# Fitting a nanobody to a helix-turn-helix protein

The site on this helix-turn-helix protein from Planctomycetota posed a mixed chemical problem. Methionine, leucine and isoleucine offered greasy surface to bury, but they sat beside charged side chains and loop backbone, which are costly to strip of water unless given new partners.

Target: MENSRRFSDQIRDAVNASGMSRYALCKAIGLNQGAMSRFMSGKGGMSLENLDRLAELLGLSIVTKPNDEGSE

Starting nanobody (VHH): QVQLQESGGGLVQAGGSLRLSCAASGSSSDMYRGGWYRQAPGKQRELVAVIFKTEPVPADSVKGRFTISRDNAKNTVYLQMDSLRPEDTAVYYCNAFLSGSINIPYWGQGTQVTVSS

Predicted starting complex, target first:
Amino acid sequence: MENSRRFSDQIRDAVNASGMSRYALCKAIGLNQGAMSRFMSGKGGMSLENLDRLAELLGLSIVTKPNDEGSE
Amino acid sequence: QVQLQESGGGLVQAGGSLRLSCAASGSSSDMYRGGWYRQAPGKQRELVAVIFKTEPVPADSVKGRFTISRDNAKNTVYLQMDSLRPEDTAVYYCNAFLSGSINIPYWGQGTQVTVSS
Repeated sequence: MENSRRFSDQIRDAVNASGMSRYALCKAIGLNQGAMSRFMSGKGGMSLENLDRLAELLGLSIVTKPNDEGSE
Repeated sequence: QVQLQESGGGLVQAGGSLRLSCAASGSSSDMYRGGWYRQAPGKQRELVAVIFKTEPVPADSVKGRFTISRDNAKNTVYLQMDSLRPEDTAVYYCNAFLSGSINIPYWGQGTQVTVSS
């Protein structure tokens, strides 16, 4: 199985898996709820500044995949 | 040199309360994210609550019952746990992220919380 989902989809997955409400996340990072809704539905983007805050809040990091790790 | 010391765990009856503390010691930068996780036997570790800068964010499963807070002067993060249920039984771990560091979290050793029915 290839781990080839888009970066934005991986962020959406992390939000959904966090167990935290979108309202609480938005309040914590200063993001408009409409903007979060548009991002989660794929109808809008998110600024790098807001992505930084969201990733920090959720404890996410970006890693470069070594050969074969994702396909095994 | 940063060390996290957890305290406040123990045995409590359902409906009771506990207050967990996580004190950071050693030379450290500004703690921009403090968090509590828990892991029950046979389950994956799950996020319980985060305090991001000054904003508390509880997980939905504990919202209204658990409150996370921070005392910057003491470099300490607290988790106030009220209306405890048997399903809250777990080892609770605190972690912290420091400003200016590589994205490496610091973790405590864990403290057992047991809620009897």

Nothing here was tested at the bench: structures and effects on binding all came from a model. Numbering is sequential along each chain and follows no antibody scheme. A script chose the mutations, applying each set to the best design so far, which I call the template.

## Step 1: E55→K

In the binder's CDR2, E55 lay against target K27 and A28 and formed a salt bridge with K27. After E55→K, the predicted grip on the target neither tightened nor loosened, so the template stayed.

The lysine kept the A28 contact and hydrogen-bonded to the backbone of target K27. Since even a charge reversal was tolerated, the salt bridge was probably worth little, as exposed ones often are.

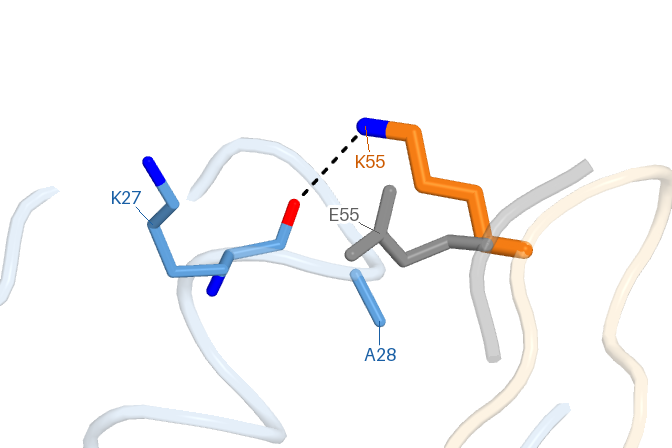
Binder E55→K beside target K27 and A28, with the old side chain gray, the new one orange and target residues blue. Throughout, dashed lines are the polar contacts of just the one model drawn; the text counts only contacts that most of the models share.

## Step 2: Y32→K, V50→S, K53→Y

Binder Y32 in CDR1 rested on target E56. In CDR2, V50 touched target M20, and K53 sat near the like-charged target R53. One would expect this variant to bind more weakly than the template, and it was dropped.

It had no reliable placement on the target, so no new contacts could be read. Losing an aromatic ring and putting a hydroxyl beside methionine were both plausible costs, but could not be separated.

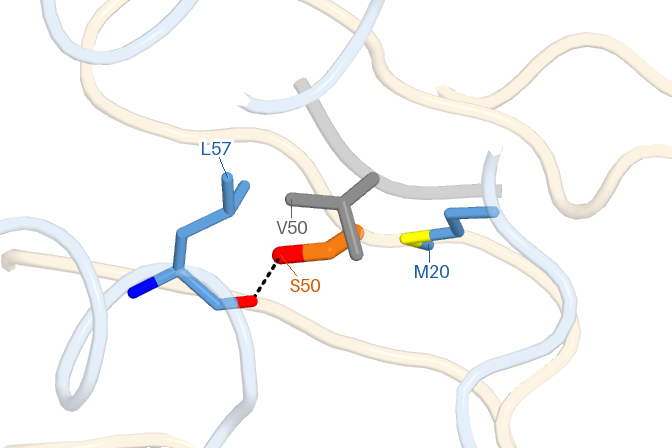
Binder V50→S with target M20 and L57.

## Step 3: F52→Y

Binder F52 in CDR2 nestled among target I29, R53, E56 and L57, all helical residues. Predicted affinity following F52→Y turned out higher, and this became the template.

Tyrosine preserved that packing and added a hydrogen bond to target E56, although binder E55 lost its salt bridge. The likely explanation was a match of chemistries: a ring for the hydrophobic surface and a hydroxyl for the neighbouring carboxylate.

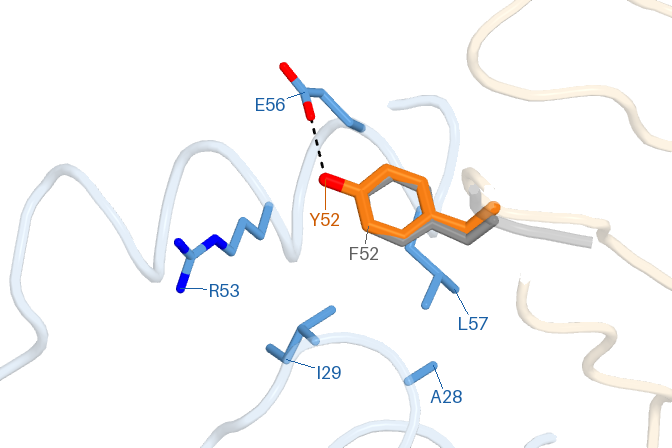
Binder F52→Y among target I29, R53, E56 and L57.

## Step 4: Y32→F, E55→Y, N103→D

Binder Y32 contacted target E56, binder E55 touched target A28, and N103 in CDR3 made a backbone hydrogen bond with target S61. The computed verdict was a large regression from the template, which was retained.

No dependable pose emerged. The aspartate may have brought unwelcome negative charge toward target E56, but either ring mutation could also have been responsible.

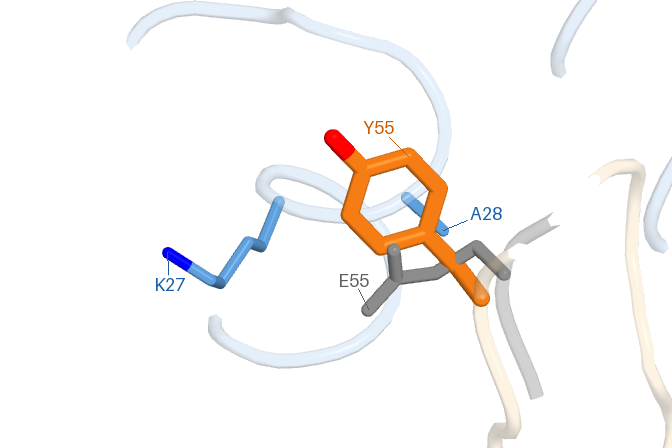
Binder E55→Y near target K27 and A28.

## Step 5: R33→L, P58→Y

Binder R33 in CDR1 hydrogen-bonded to the backbone of target E56, L57 and L58, while P58 in CDR2 only grazed target M20. The double mutant was predicted to underperform the template badly and was discarded.

Its position on the target was uncertain. Helix ends expose carbonyls that suit arginine's donors, and leucine has none to offer. That was a reasonable suspect, though the bulky tyrosine could not be cleared.

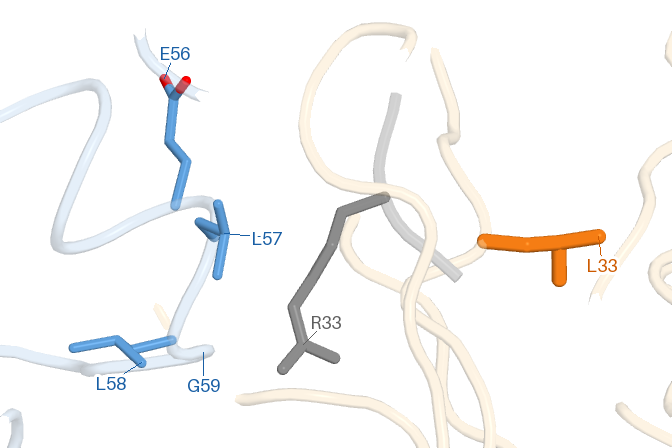
Binder R33→L, laid onto the earlier design's pose, with target E56, L57, L58 and G59.

## Step 6: Y52→W

Binder Y52 packed against target I29, R53, E56 and L57 and hydrogen-bonded to E56. With Y52→W, the modelled grip stayed about the same, and tyrosine was kept.

Tryptophan reproduced those contacts, hydrogen bond included, suggesting that either aromatic donor would serve. Binder K53 was no longer close to target R53, but that brought no net benefit.

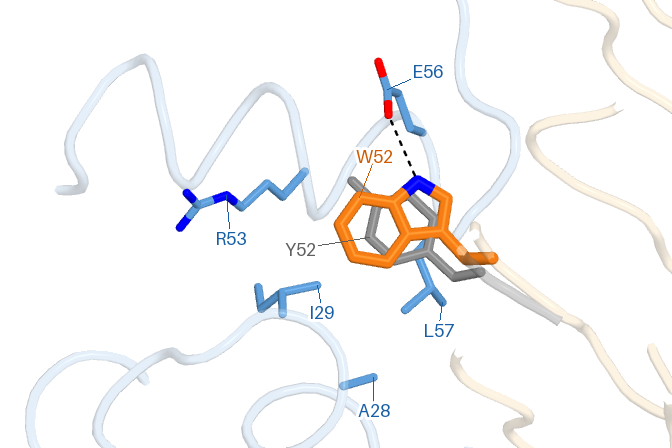
Binder Y52→W among target I29, R53, E56 and L57.

## Step 7: Y32→N, Y52→H

Both binder tyrosines touched target E56, with Y52 also hydrogen-bonding to it and covering target I29, R53 and L57. One would expect this variant to bind far more weakly than the template, which stood.

No trustworthy complex was obtained. Both replacements could still donate hydrogen bonds but were smaller and more polar, so lost packing seemed a likely cause.

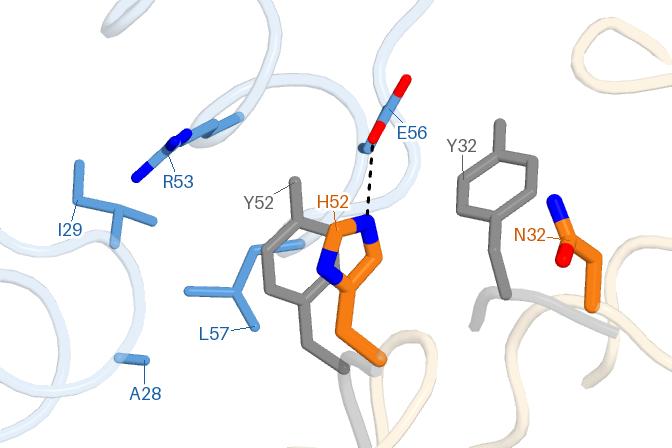
Binder Y52→H and Y32→N with target I29, R53, E56 and L57.

## Step 8: Y32→T, E55→R, N103→Y

Binder Y32, E55 and N103 met target E56, A28 and S61, respectively. Computed affinity came out lower, and none of the mutations was carried forward.

Binder T32 made no lasting contact, and Y103 merely brushed target S61. Binder R55 touched target A28 and hydrogen-bonded to the K27 backbone, like the harmless lysine in step 1. That pointed tentatively toward positions 32 and 103.

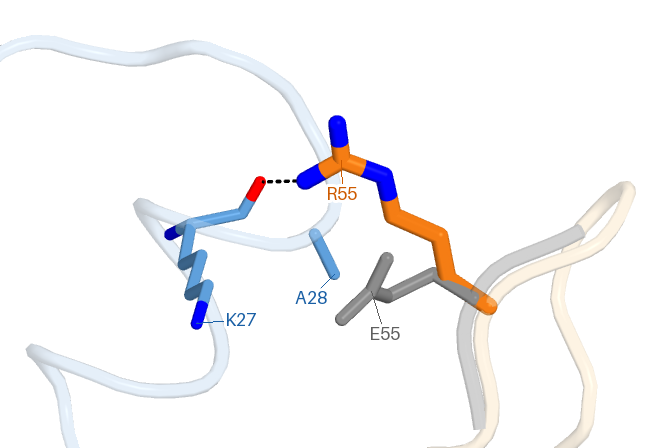
Binder E55→R beside target K27 and A28.

## Step 9: N103→R

Binder N103 reached target S61 through a backbone hydrogen bond. For N103→R, the predicted result was no real change, so the template remained.

Arginine formed a salt bridge with target E56 instead. The new ion pair may only have repaid the lost bond and the cost of restraining a long side chain.

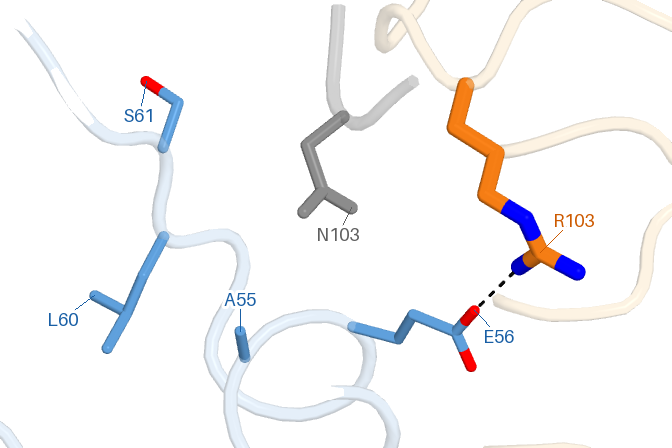
Binder N103→R with target E56 and S61.

## Step 10: Y52→R, E55→Q

Binder Y52 occupied the patch around target I29, R53, E56 and L57, and binder E55 lay on target A28. The variant was predicted to fall far short of the template and was set aside.

It could not be placed with confidence. Given the tolerance seen at binder position 55, I suspected the arginine, which removed a ring and would have brought positive charge toward target R53.

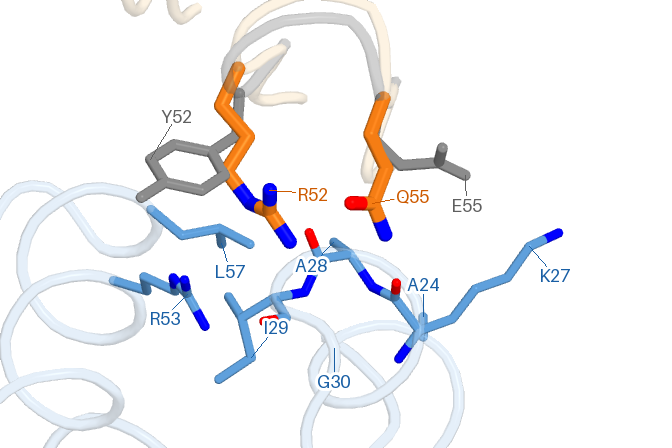
Binder Y52→R and E55→Q, laid onto the earlier design's pose, with target A28, I29, R53 and L57.

## Step 11: F97→L, P105→M

In the binder's CDR3, F97 lay on target G59, while P105 had no consistent partner. The predicted grip tightened, and both mutations entered the template.

Binder L97 now packed against target E56, M105 took over G59, and binder Y32 gained a hydrogen bond to E56. Glycine leaves backbone exposed for a flexible methionine to cover, and the pair may have settled the neighbouring loops better. Neither earned the credit alone.

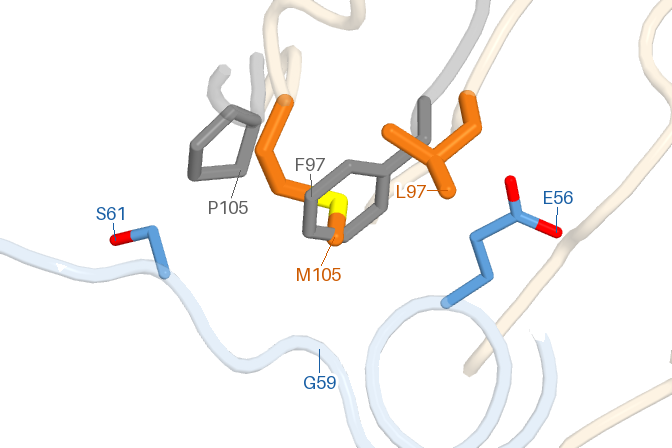
Binder F97→L and P105→M with target E56, G59 and S61.

## Step 12: R33→N, E55→K, P58→Y

Binder R33 touched target E56 and hydrogen-bonded to the E56 and L57 backbone. Binder E55 contacted target A28, and P58 skimmed target M20. One would expect much weaker binding from this variant, and the template was kept.

Binder N33 scarcely reached E56, K55 had no stable contact, and Y58 only skimmed M20. Framework Y37 gained contacts with target L57, L58 and G59, but binder Y32 lost E56 and V50 lost M20. The interface apparently shifted, perhaps because asparagine was too short to replace arginine. As in step 5, however, P58→Y confounded that reading.

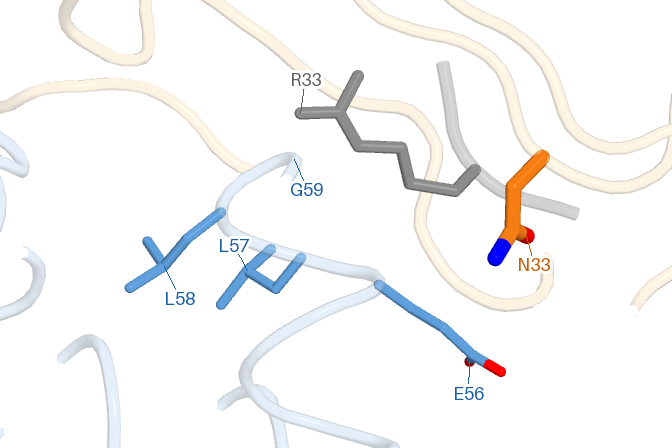
Binder R33→N with target E56, L57, L58 and G59.

## Step 13: E55→T

Binder E55 still rested on target A28. Modelled affinity following E55→T was essentially unchanged, and the mutation was not adopted.

Threonine made the same contact, suggesting that touching this small alanine required neither length nor charge.

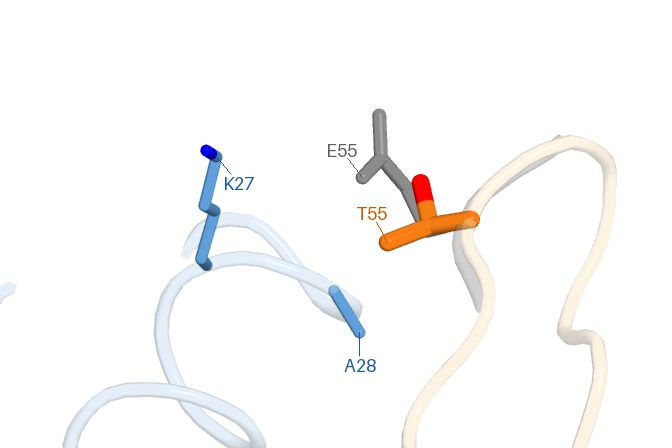
Binder E55→T beside target K27 and A28.

## Step 14: E55→T, I102→L, N103→R

Binder E55 touched target A28, whereas CDR3 residues I102 and N103 had no persistent contacts in this template. The computed verdict was an improvement, and all three mutations were carried forward.

Binder T55 stayed on A28, L102 lightly touched target E56, and R103 found no steady partner. These contacts did not explain the gain. E55→T and N103→R had each been neutral alone, the latter on an older template, but I102→L was never isolated.

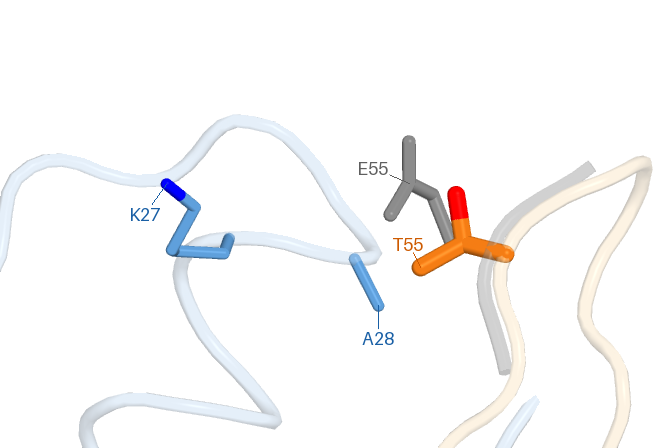
Binder E55→T, from the triple mutant, with target K27 and A28.

## Step 15: Y32→F, V57→T, L97→F

Binder Y32 and L97 both packed against target E56, with Y32 also hydrogen-bonding to it. Binder V57 in CDR2 touched target M20. The variant was predicted to underperform the template by a wide margin and was dropped.

All three replacements kept their packing partners, but F32 could not make the hydrogen bond, and binder R33 lost its packing against target L57. The missing donor, a polar threonine beside methionine and extra bulk at binder position 97 may each have contributed.

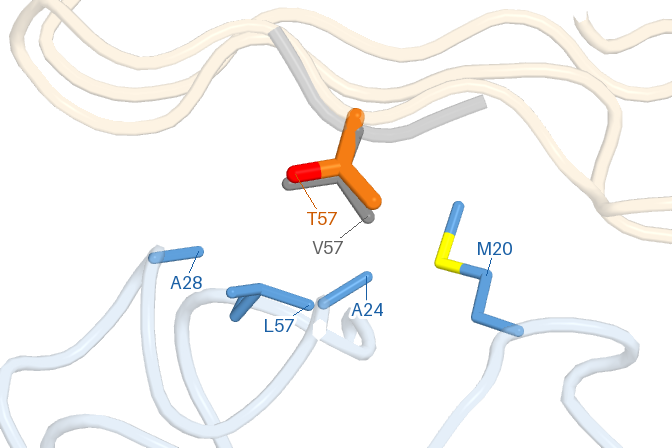
Binder V57→T with target M20, A24, A28 and L57.

## Step 16: Y52→Q, T55→L, M105→H

Binder Y52 covered target I29, R53, E56 and L57 and hydrogen-bonded to E56, while binder T55 and M105 lay on target A28 and G59. The predicted grip loosened sharply, leaving the template in place.

No credible pose was found. Losing the ring at binder position 52 echoed steps 7 and 10, although the accompanying mutations again prevented firm blame.

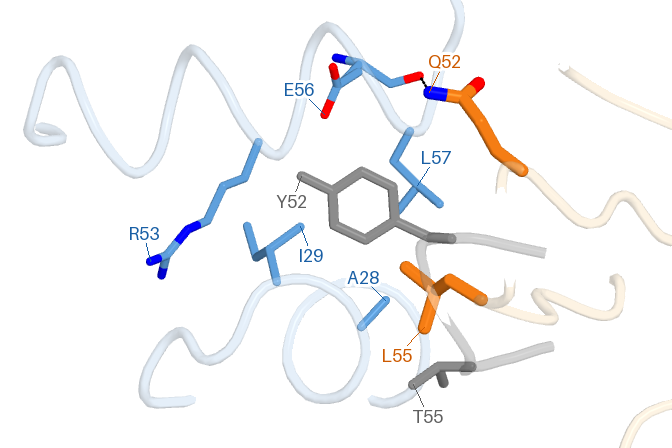
Binder Y52→Q and T55→L with target A28, I29, R53, E56 and L57.

## What this target wanted

The best design came from step 14 and carried F52→Y, E55→T, F97→L, I102→L, N103→R and P105→M. It was predicted to bind far better than the start, with a confidently modelled interface.

Final nanobody: QVQLQESGGGLVQAGGSLRLSCAASGSSSDMYRGGWYRQAPGKQRELVAVIYKTTPVPADSVKGRFTISRDNAKNTVYLQMDSLRPEDTAVYYCNALLSGSLRIMYWGQGTQVTVSS

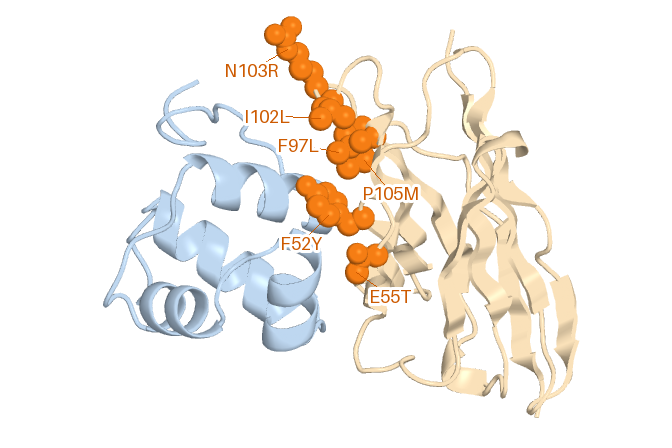
The whole final complex, with the target pale blue, the binder pale orange and side chains that differ from the start as orange spheres.

The predictions favored an aromatic hydrogen-bond donor at binder position 52, tyrosine or tryptophan, covering target I29, R53 and L57 while bonding to E56. They also favored keeping binder Y32 on that glutamate and binder R33 on the backbone of target E56 and L57. Every variant replacing either fared worse, though always with other mutations present.

Around this core, the favored design set hydrophobic binder L47, V50 and V57 against target M20, and paired binder L97 and M105 over target E56 and G59. Binder Y37 and D60 added hydrogen bonds to the backbone of target L58 and G19. Binder position 55 accepted glutamate, lysine or threonine, and salt bridges from positions 55 and 103 showed no clear value.

On the weaker evidence of combined mutations, the predictions argued against giving up the large ring at binder position 52, shortening R33, stripping Y32 of its ring or hydroxyl, and placing small polar side chains against target M20.